# Side-chain changes in a minibinder against an AlpA-family regulator

The target is a transcriptional regulator of the AlpA family from Rhodobacterales, and the sequence used may represent one domain of the protein.

Target sequence: MTALTNSTAIPAEPPKFSPAALVPNALLRTPDVCAVTGMARPTLYEAMAKGIFPRPIKLGEKSSAWGAAEVNMWCAYRLAGKTEDQLKTLVIELTEARKHCA

The binding site is largely helical, with loop segments contributing at its margins. An 87-residue minibinder meets it with two helices.

Starting design: SNDGPPSPADRARLRAVAASMAAALRLLFFIYARKGKSASIPEFRSLQRILFEYVLSYLRNRRARRELRRFYERESRALTRELRALQ

Computed backbone of the complex, before any changes:
């Protein structure tokens, strides 16, 4: 599945879970996120640049990840047909939640 | 089959899906709790249902799906009650 889109196609199957995405507090790396969301790496980077997918959490100078709950929530929004503006709002809310979750 | 008792694989998937759903529902709760009195309870409940329907789609065994629904209903009510209490 691509980060389409165009309007018309609704995936015939749900996005595949990576095994890491099924761990409730897992930190997902780029390959897992691509597998779960169906986005290729360039599409994922474009989505982050447009603000329609959250940027990763820095784990160190060379290491970044996303929370599985964030990725699953984003996938639910996409499957429900949420607009680009709704996705941008979600990204803002997810990013803010990171600052206040302890 | 989808109509019989869940297999060990069905049960493992149910546990994983339920845990992932619970984590995402808690994240959604934290997002709405930070809105204070601006939080829309109907909107919160609608998004809970969207999230539930998304994760439910990963289960095929009908008994596992019913079990996830019962868990969802319990969690959803508890989180909604907590959000109302914060207002």
């Amino acid at each position: 599945m691509t980060a389409l889109t165009n309007s018309t196609a609704i995936p015939a199957e749900p996005p595949k879970f990576s095994p890491a995405a099924l761990v409730p507090n897992a930190l997902l790396r780029t390959p897992d996120v691509c597998a779960v969301t169906g986005m290729a790496r360039p599409t994922l980077y474009e989505a982050m640049a447009k603000g329609i997918f959250p940027r990763p959490i820095k784990l160190g100078e060379k290491s970044s990840a996303w929370g599985a709950a964030e990725v699953n929530m984003w996938c639910a929004y996409r499957l429900a047909g949420k607009t680009e503006d709704q996705l941008k709002t979600l990204v803002i809310e997810l990013t803010e939640a990171r600052k206040h979750c302890a | 089959s989808n109509d019989g008792p869940p297999s060990p694989a069905d049960r493992a998937r149910l546990r994983a899906v339920a845990a992932s759903m619970a984590a995402a529902l808690r994240l959604l709760f934290f997002i709405y709790a930070r809105k204070g009195k601006s939080a829309s309870i109907p909107e919160f409940r609608s998004l809970q249902r969207i999230l539930f329907e998304y994760v439910l789609s990963y289960l095929r065994n009908r008994r596992a799906r019913r079990e996830l629904r019962r868990f969802y209903e319990r969690e959803s009510r508890a989180l909604t009650r907590e959000l109302r209490a914060l207002q």

The site includes target residues P15 to P24, A69 to K82 and L90 to C101. All structures and outcomes here come from computation, and no affinity has been measured. Each variant is made from the working design, the best so far, and compared with it.

## The binder's two helices against the central target helix

Predicted affinity for the L47Y variant goes down. In binder helix 2, L47 rests against target Y77 and K82, and tyrosine keeps the same partners. The larger ring may fit less comfortably, although the contacts do not show why. Leucine stays.

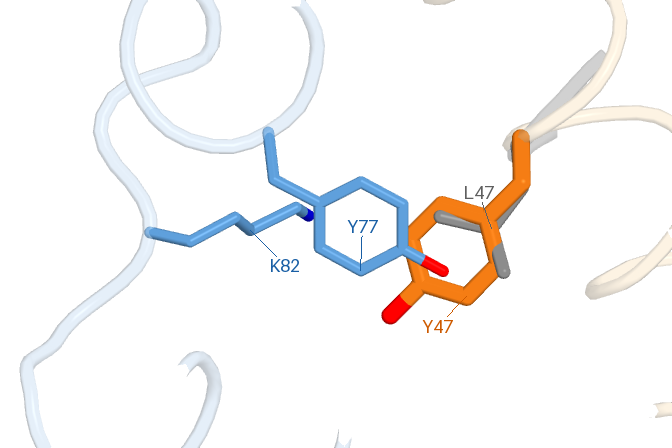
L47Y beside target Y77 and K82, with the old side chain gray, the new one orange and target residues blue. Only one of the repeated predictions is pictured each time, with dashes for its possible hydrogen bonds; the discussion ignores those that don't recur across predictions.

Checked in silico, A23L with L28Y looks like a large downgrade. In binder helix 1, A23 grazes target P24 and A69, while L28 lies against target M73. The variant cannot be placed on the target with confidence. Both changes add bulk, so crowding is plausible, but neither can be blamed individually and both are discarded.

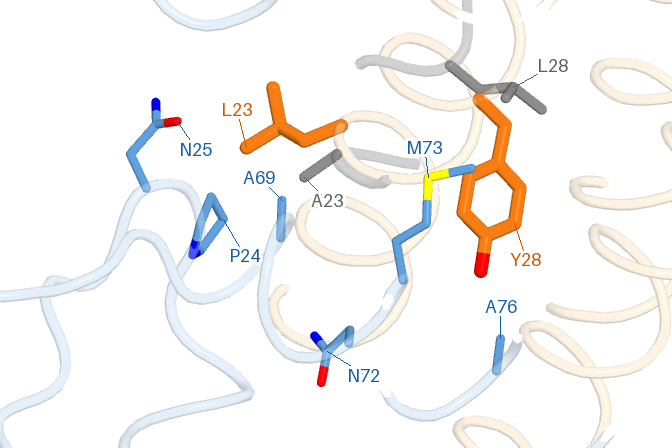
A23L and L28Y among target P24, A69, N72, M73 and A76.

## The target's C-terminal helix and the binder's periphery

Taken together, I31L and R45E appear to favor predicted binding. In helix 1, I31 touches target E93, whereas leucine also reaches target L94, perhaps because it branches farther from the backbone. Binder R34 meanwhile leaves target E96. Position 45, in helix 2, has no stable target contact with either charge. The added hydrophobic packing is an attractive explanation, but the effects are not separated. Both changes enter the working design.

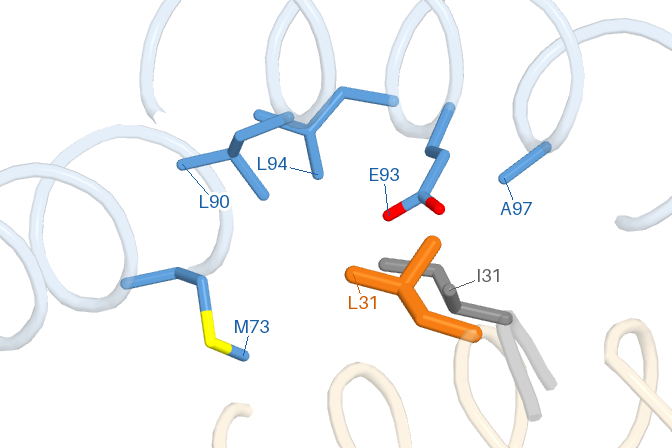
I31L near target M73, L90, E93, L94 and A97.

For L56A, the computed result is tighter binding. Neither leucine nor alanine at this helix 2 position touches the target consistently, so the contacts leave the gain unexplained. The change is carried forward.

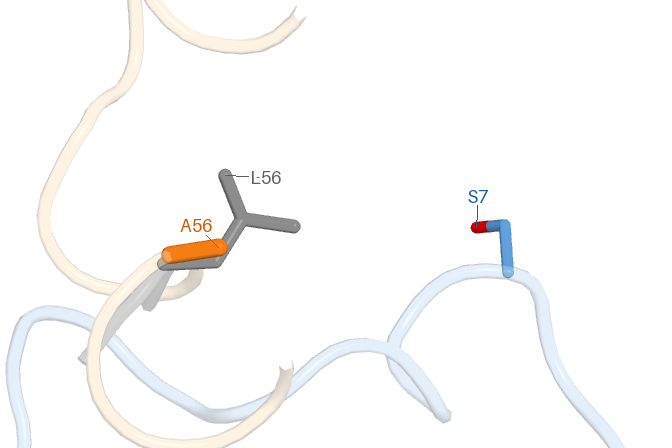
L56A with target S7.

All told, the K35L variant is predicted to bind more weakly. K35, in helix 1, forms a salt bridge with target E93, which uncharged leucine cannot do. Binder R34 pairs with E93 instead, but apparently does not compensate. Lysine is retained.

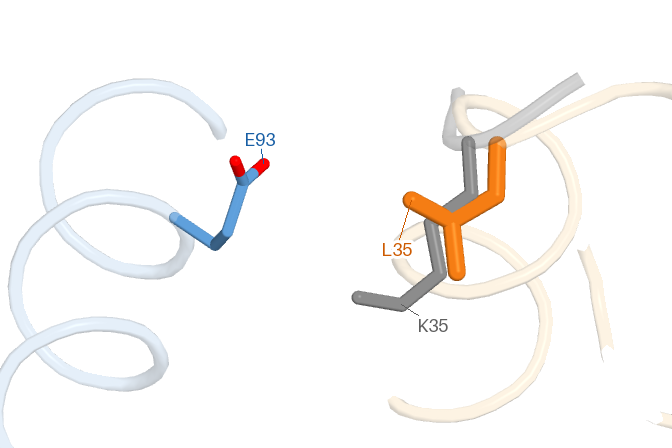
K35L beside target E93.

Set against the working design, the L31R variant is far inferior in predicted binding. Leucine sits against target E93 and L94, whereas the arginine variant yields no reliable bound structure. Despite the nearby glutamate, the position probably needs nonpolar packing that a charged group disrupts. The change is rejected.

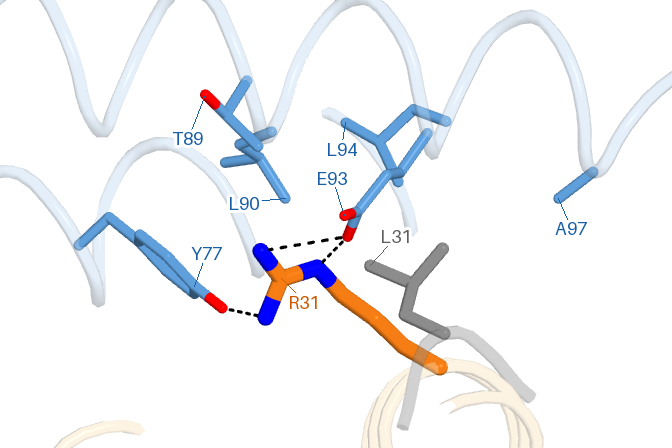
L31R near target Y77, L90, E93, L94 and A97.

Predicted affinity falls when L31M is combined with Y58L. Methionine keeps target E93 but exchanges L94 for L90. In helix 2, Y58 lies against target F17, while leucine only brushes target L22. Binder Y54 gains target A76, but the salt bridge from binder E43 to target K82 disappears, as does the contact of binder I50 with target L79. Either change could be responsible, and neither is kept.

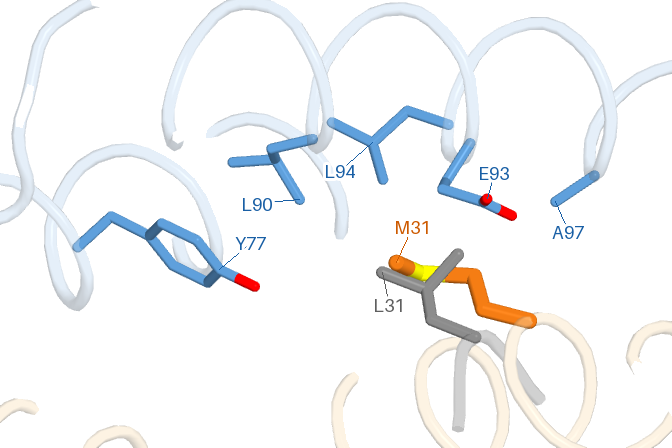
L31M near target Y77, L90, E93, L94 and A97.

## Contacts across the middle of the site

Checked in silico, L27R looks like a major setback for binding. L27, in helix 1, nestles among target A69, E70, M73 and L94. Arginine still lies against E70 and M73, forms a salt bridge with E70 and hydrogen-bonds to the L94 backbone, but gives up packing against A69 and L94. Binder S20 also shifts its hydrogen bond from the target L22 backbone to target N72. The new polar bonds probably cannot repay the cost of burying a charge where leucine fitted, and L27 remains.

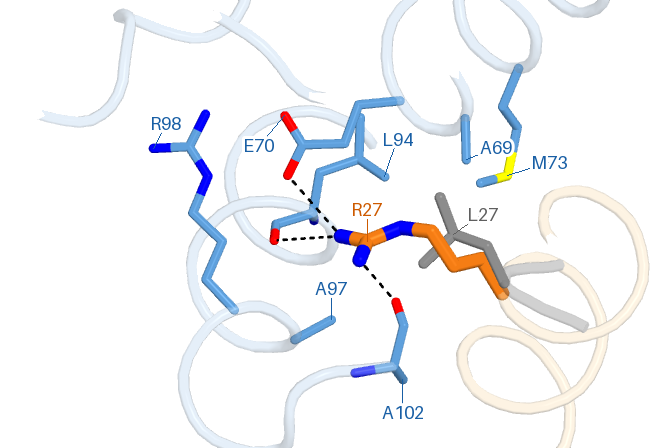
L27R among target A69, E70, M73, L94 and A97.

As a pair, A19G and Y32H appear to disfavor modelled binding. Both lie in helix 1. A19 rests on target P24, which glycine scarcely reaches, and histidine loses the light touch of Y32 on target Y77. Binder V17 also leaves target L22. Reduced packing and glycine's poor helix propensity could both contribute, though the changes are not tested separately. Both are dropped.

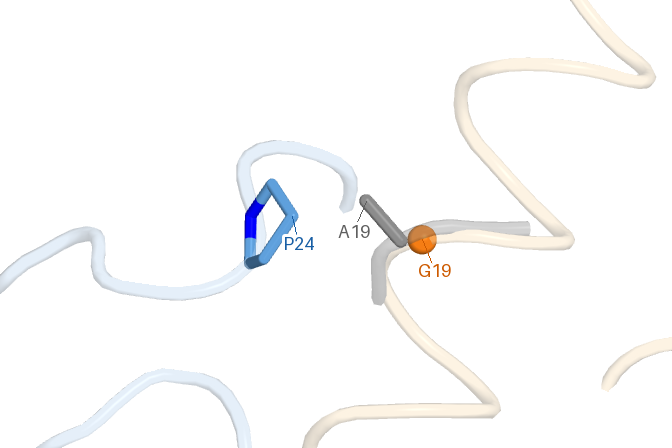
A19G beside target P24.

For L31A, the computed result is much weaker binding. Alanine retains target E93 but loses L94. Binder R34 replaces K35 in the salt bridge to E93, binder A24 gains target A69, and binder I50 loses target L79. This isolated change suggests that a methyl group leaves the space underfilled. Leucine, the only residue tried here that packs against L94, is retained.

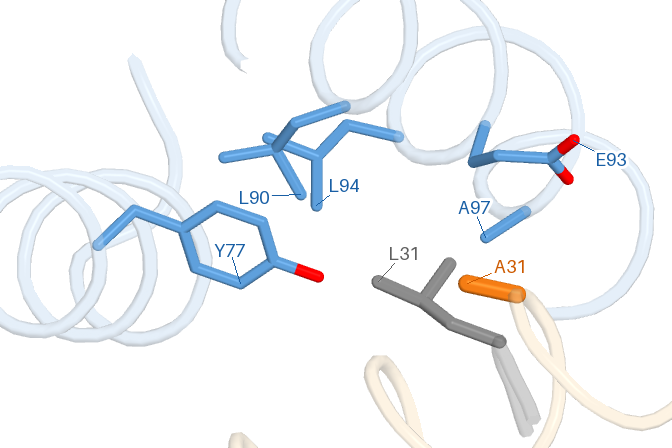
L31A near target Y77, L90, E93, L94 and A97.

All told, the L47F variant is expected to bind far more weakly. The contacts of leucine with target Y77 and K82 give way to a complex too uncertain to interpret. Together with L47Y, this suggests that an aromatic ring fits poorly here, although it does not explain the larger penalty for phenylalanine. L47 stays.

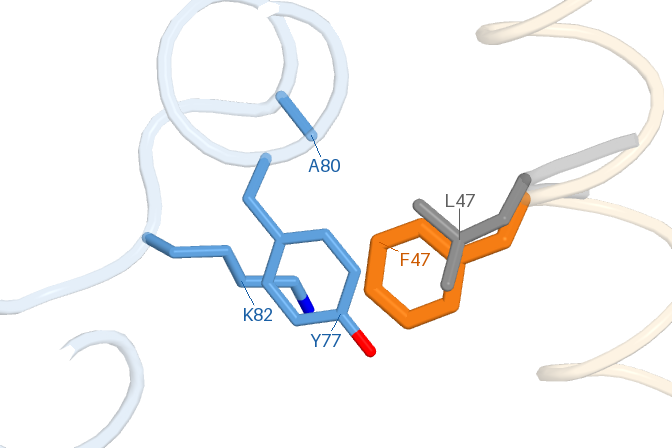
L47F beside target Y77, A80 and K82.

## The target's N-terminal segment and the edges of the site

Compared with the working design, the V55Y variant is superior in predicted binding. Valine, in helix 2, makes no lasting target contact, while tyrosine lies against target L22 and N72 and hydrogen-bonds to N72. Binder L51 gains target M73, and binder Y54 gains target A76. Binder A16, E43 and I50 lose target L22, K82 and L79, respectively. The reach of the ring and its polar hydroxyl probably outweigh these losses, and Y55 joins the working design.

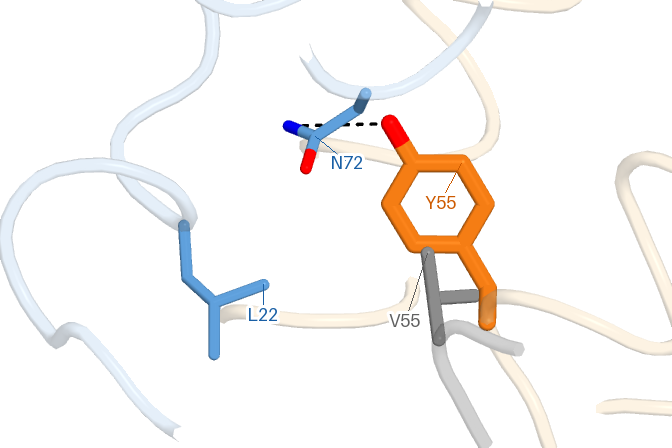
V55Y beside target L22 and N72.

Predicted affinity for the R13L variant stays about the same. R13, in helix 1, leans on target F17, whereas leucine merely skims target L22. Binder R34 also loses its hydrogen bond to target H100. These interactions seem to contribute little overall, and with no gain R13 is kept.

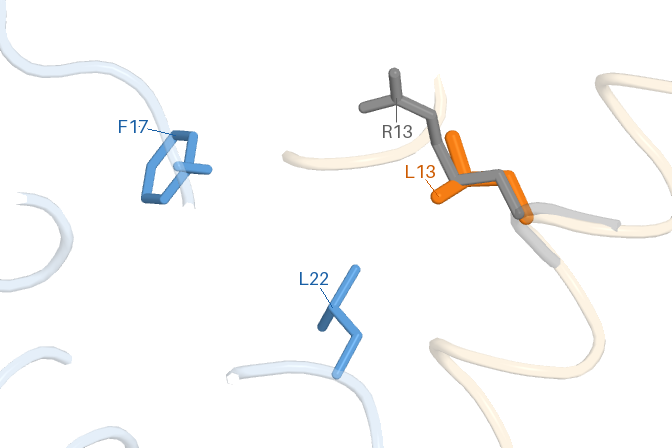
R13L near target F17 and L22.

Checked in silico, F30M looks roughly neutral. F30, in helix 1, covers target A97, H100 and C101, while methionine holds no persistent contact. The contacts alone would suggest a penalty, so this patch may matter less than it appears to. The working design keeps F30.

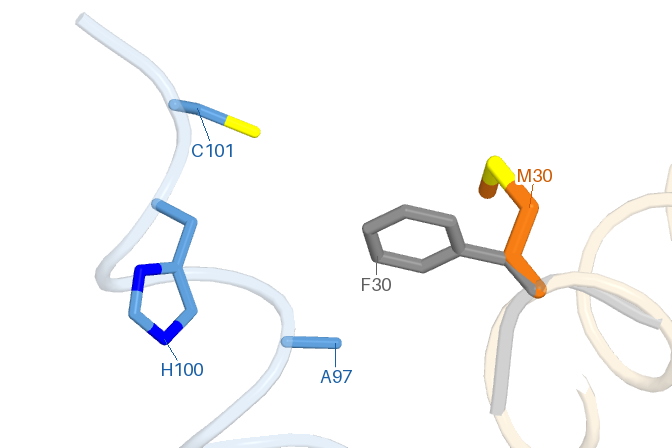
F30M near target A97, H100 and C101.

Taken on its own, Y58F appears to leave predicted binding essentially unchanged. Y58 now rests on target F17 and L22, and phenylalanine preserves these contacts while adding target P15. The hydroxyl therefore seems dispensable, but removing it offers no advantage and tyrosine stays.

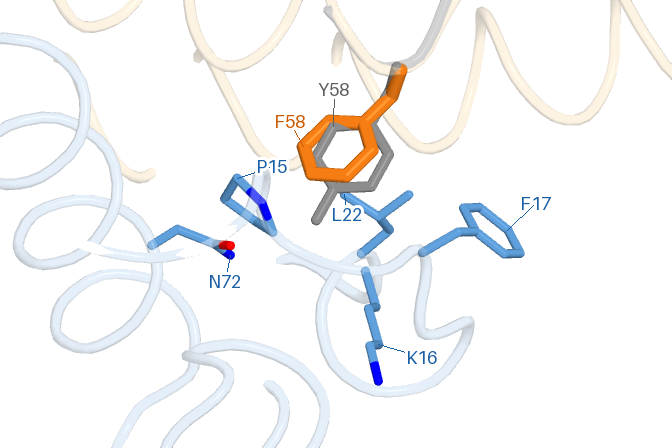
Y58F among target P15, F17, L22 and N72.

For E53D, computed binding is practically unaltered. Neither acidic side chain engages the target steadily from this helix 2 position, so shortening it plausibly matters little. E53 remains.

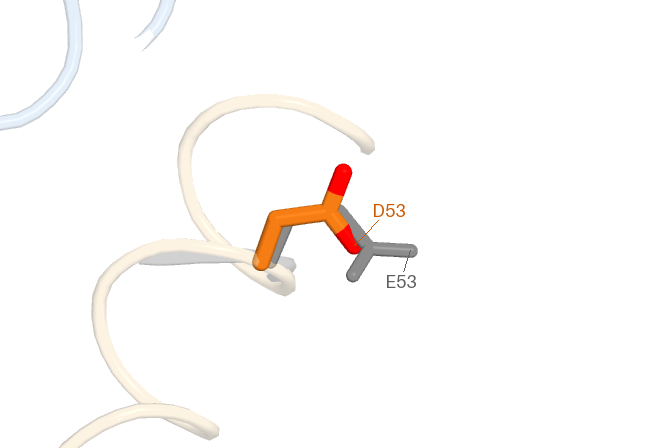
E53D, with no target residue close enough to be drawn.

## What the target favors in a binder

The best design carries I31L, R45E, V55Y and L56A. It has a confidently modelled interface and is predicted to bind far better than the starting design.

Final design: SNDGPPSPADRARLRAVAASMAAALRLLFFLYARKGKSASIPEFESLQRILFEYYASYLRNRRARRELRRFYERESRALTRELRALQ

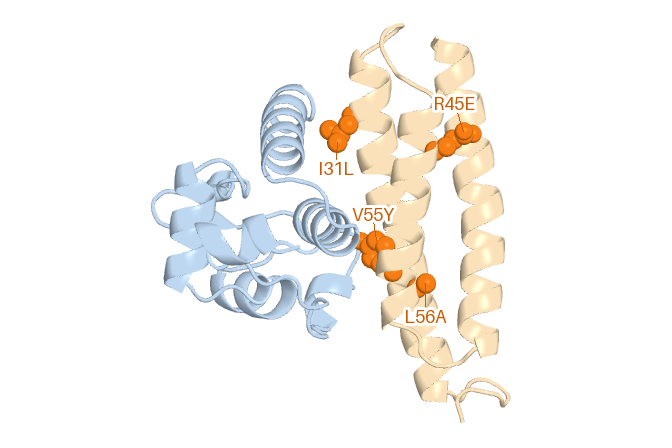
The final complex, with the target pale blue, the binder pale orange and side chains that differ from the start as orange spheres.

The predictions favor a hydrophobic core of medium-sized aliphatic side chains: binder L27 among target A69, M73 and L94, binder L31 against target L94, and binder L47 against target Y77. Around this core, they favor lysine at binder position 35 to pair with target E93, and tyrosine at 55 to pack against target L22 and hydrogen-bond to N72. Binder S20, I50, L51 and Y54 also line the interface, but their individual importance is untested.

Binder positions 13, 30 and 53 tolerate the substitutions tried, and either tyrosine or phenylalanine serves at 58. The predictions argue most strongly against arginine at 27 or 31, alanine at 31, phenylalanine at 47 and enlarging 23 and 28 together. They also disfavor tyrosine at 47, leucine at 35, and the pairs L31M with Y58L and A19G with Y32H.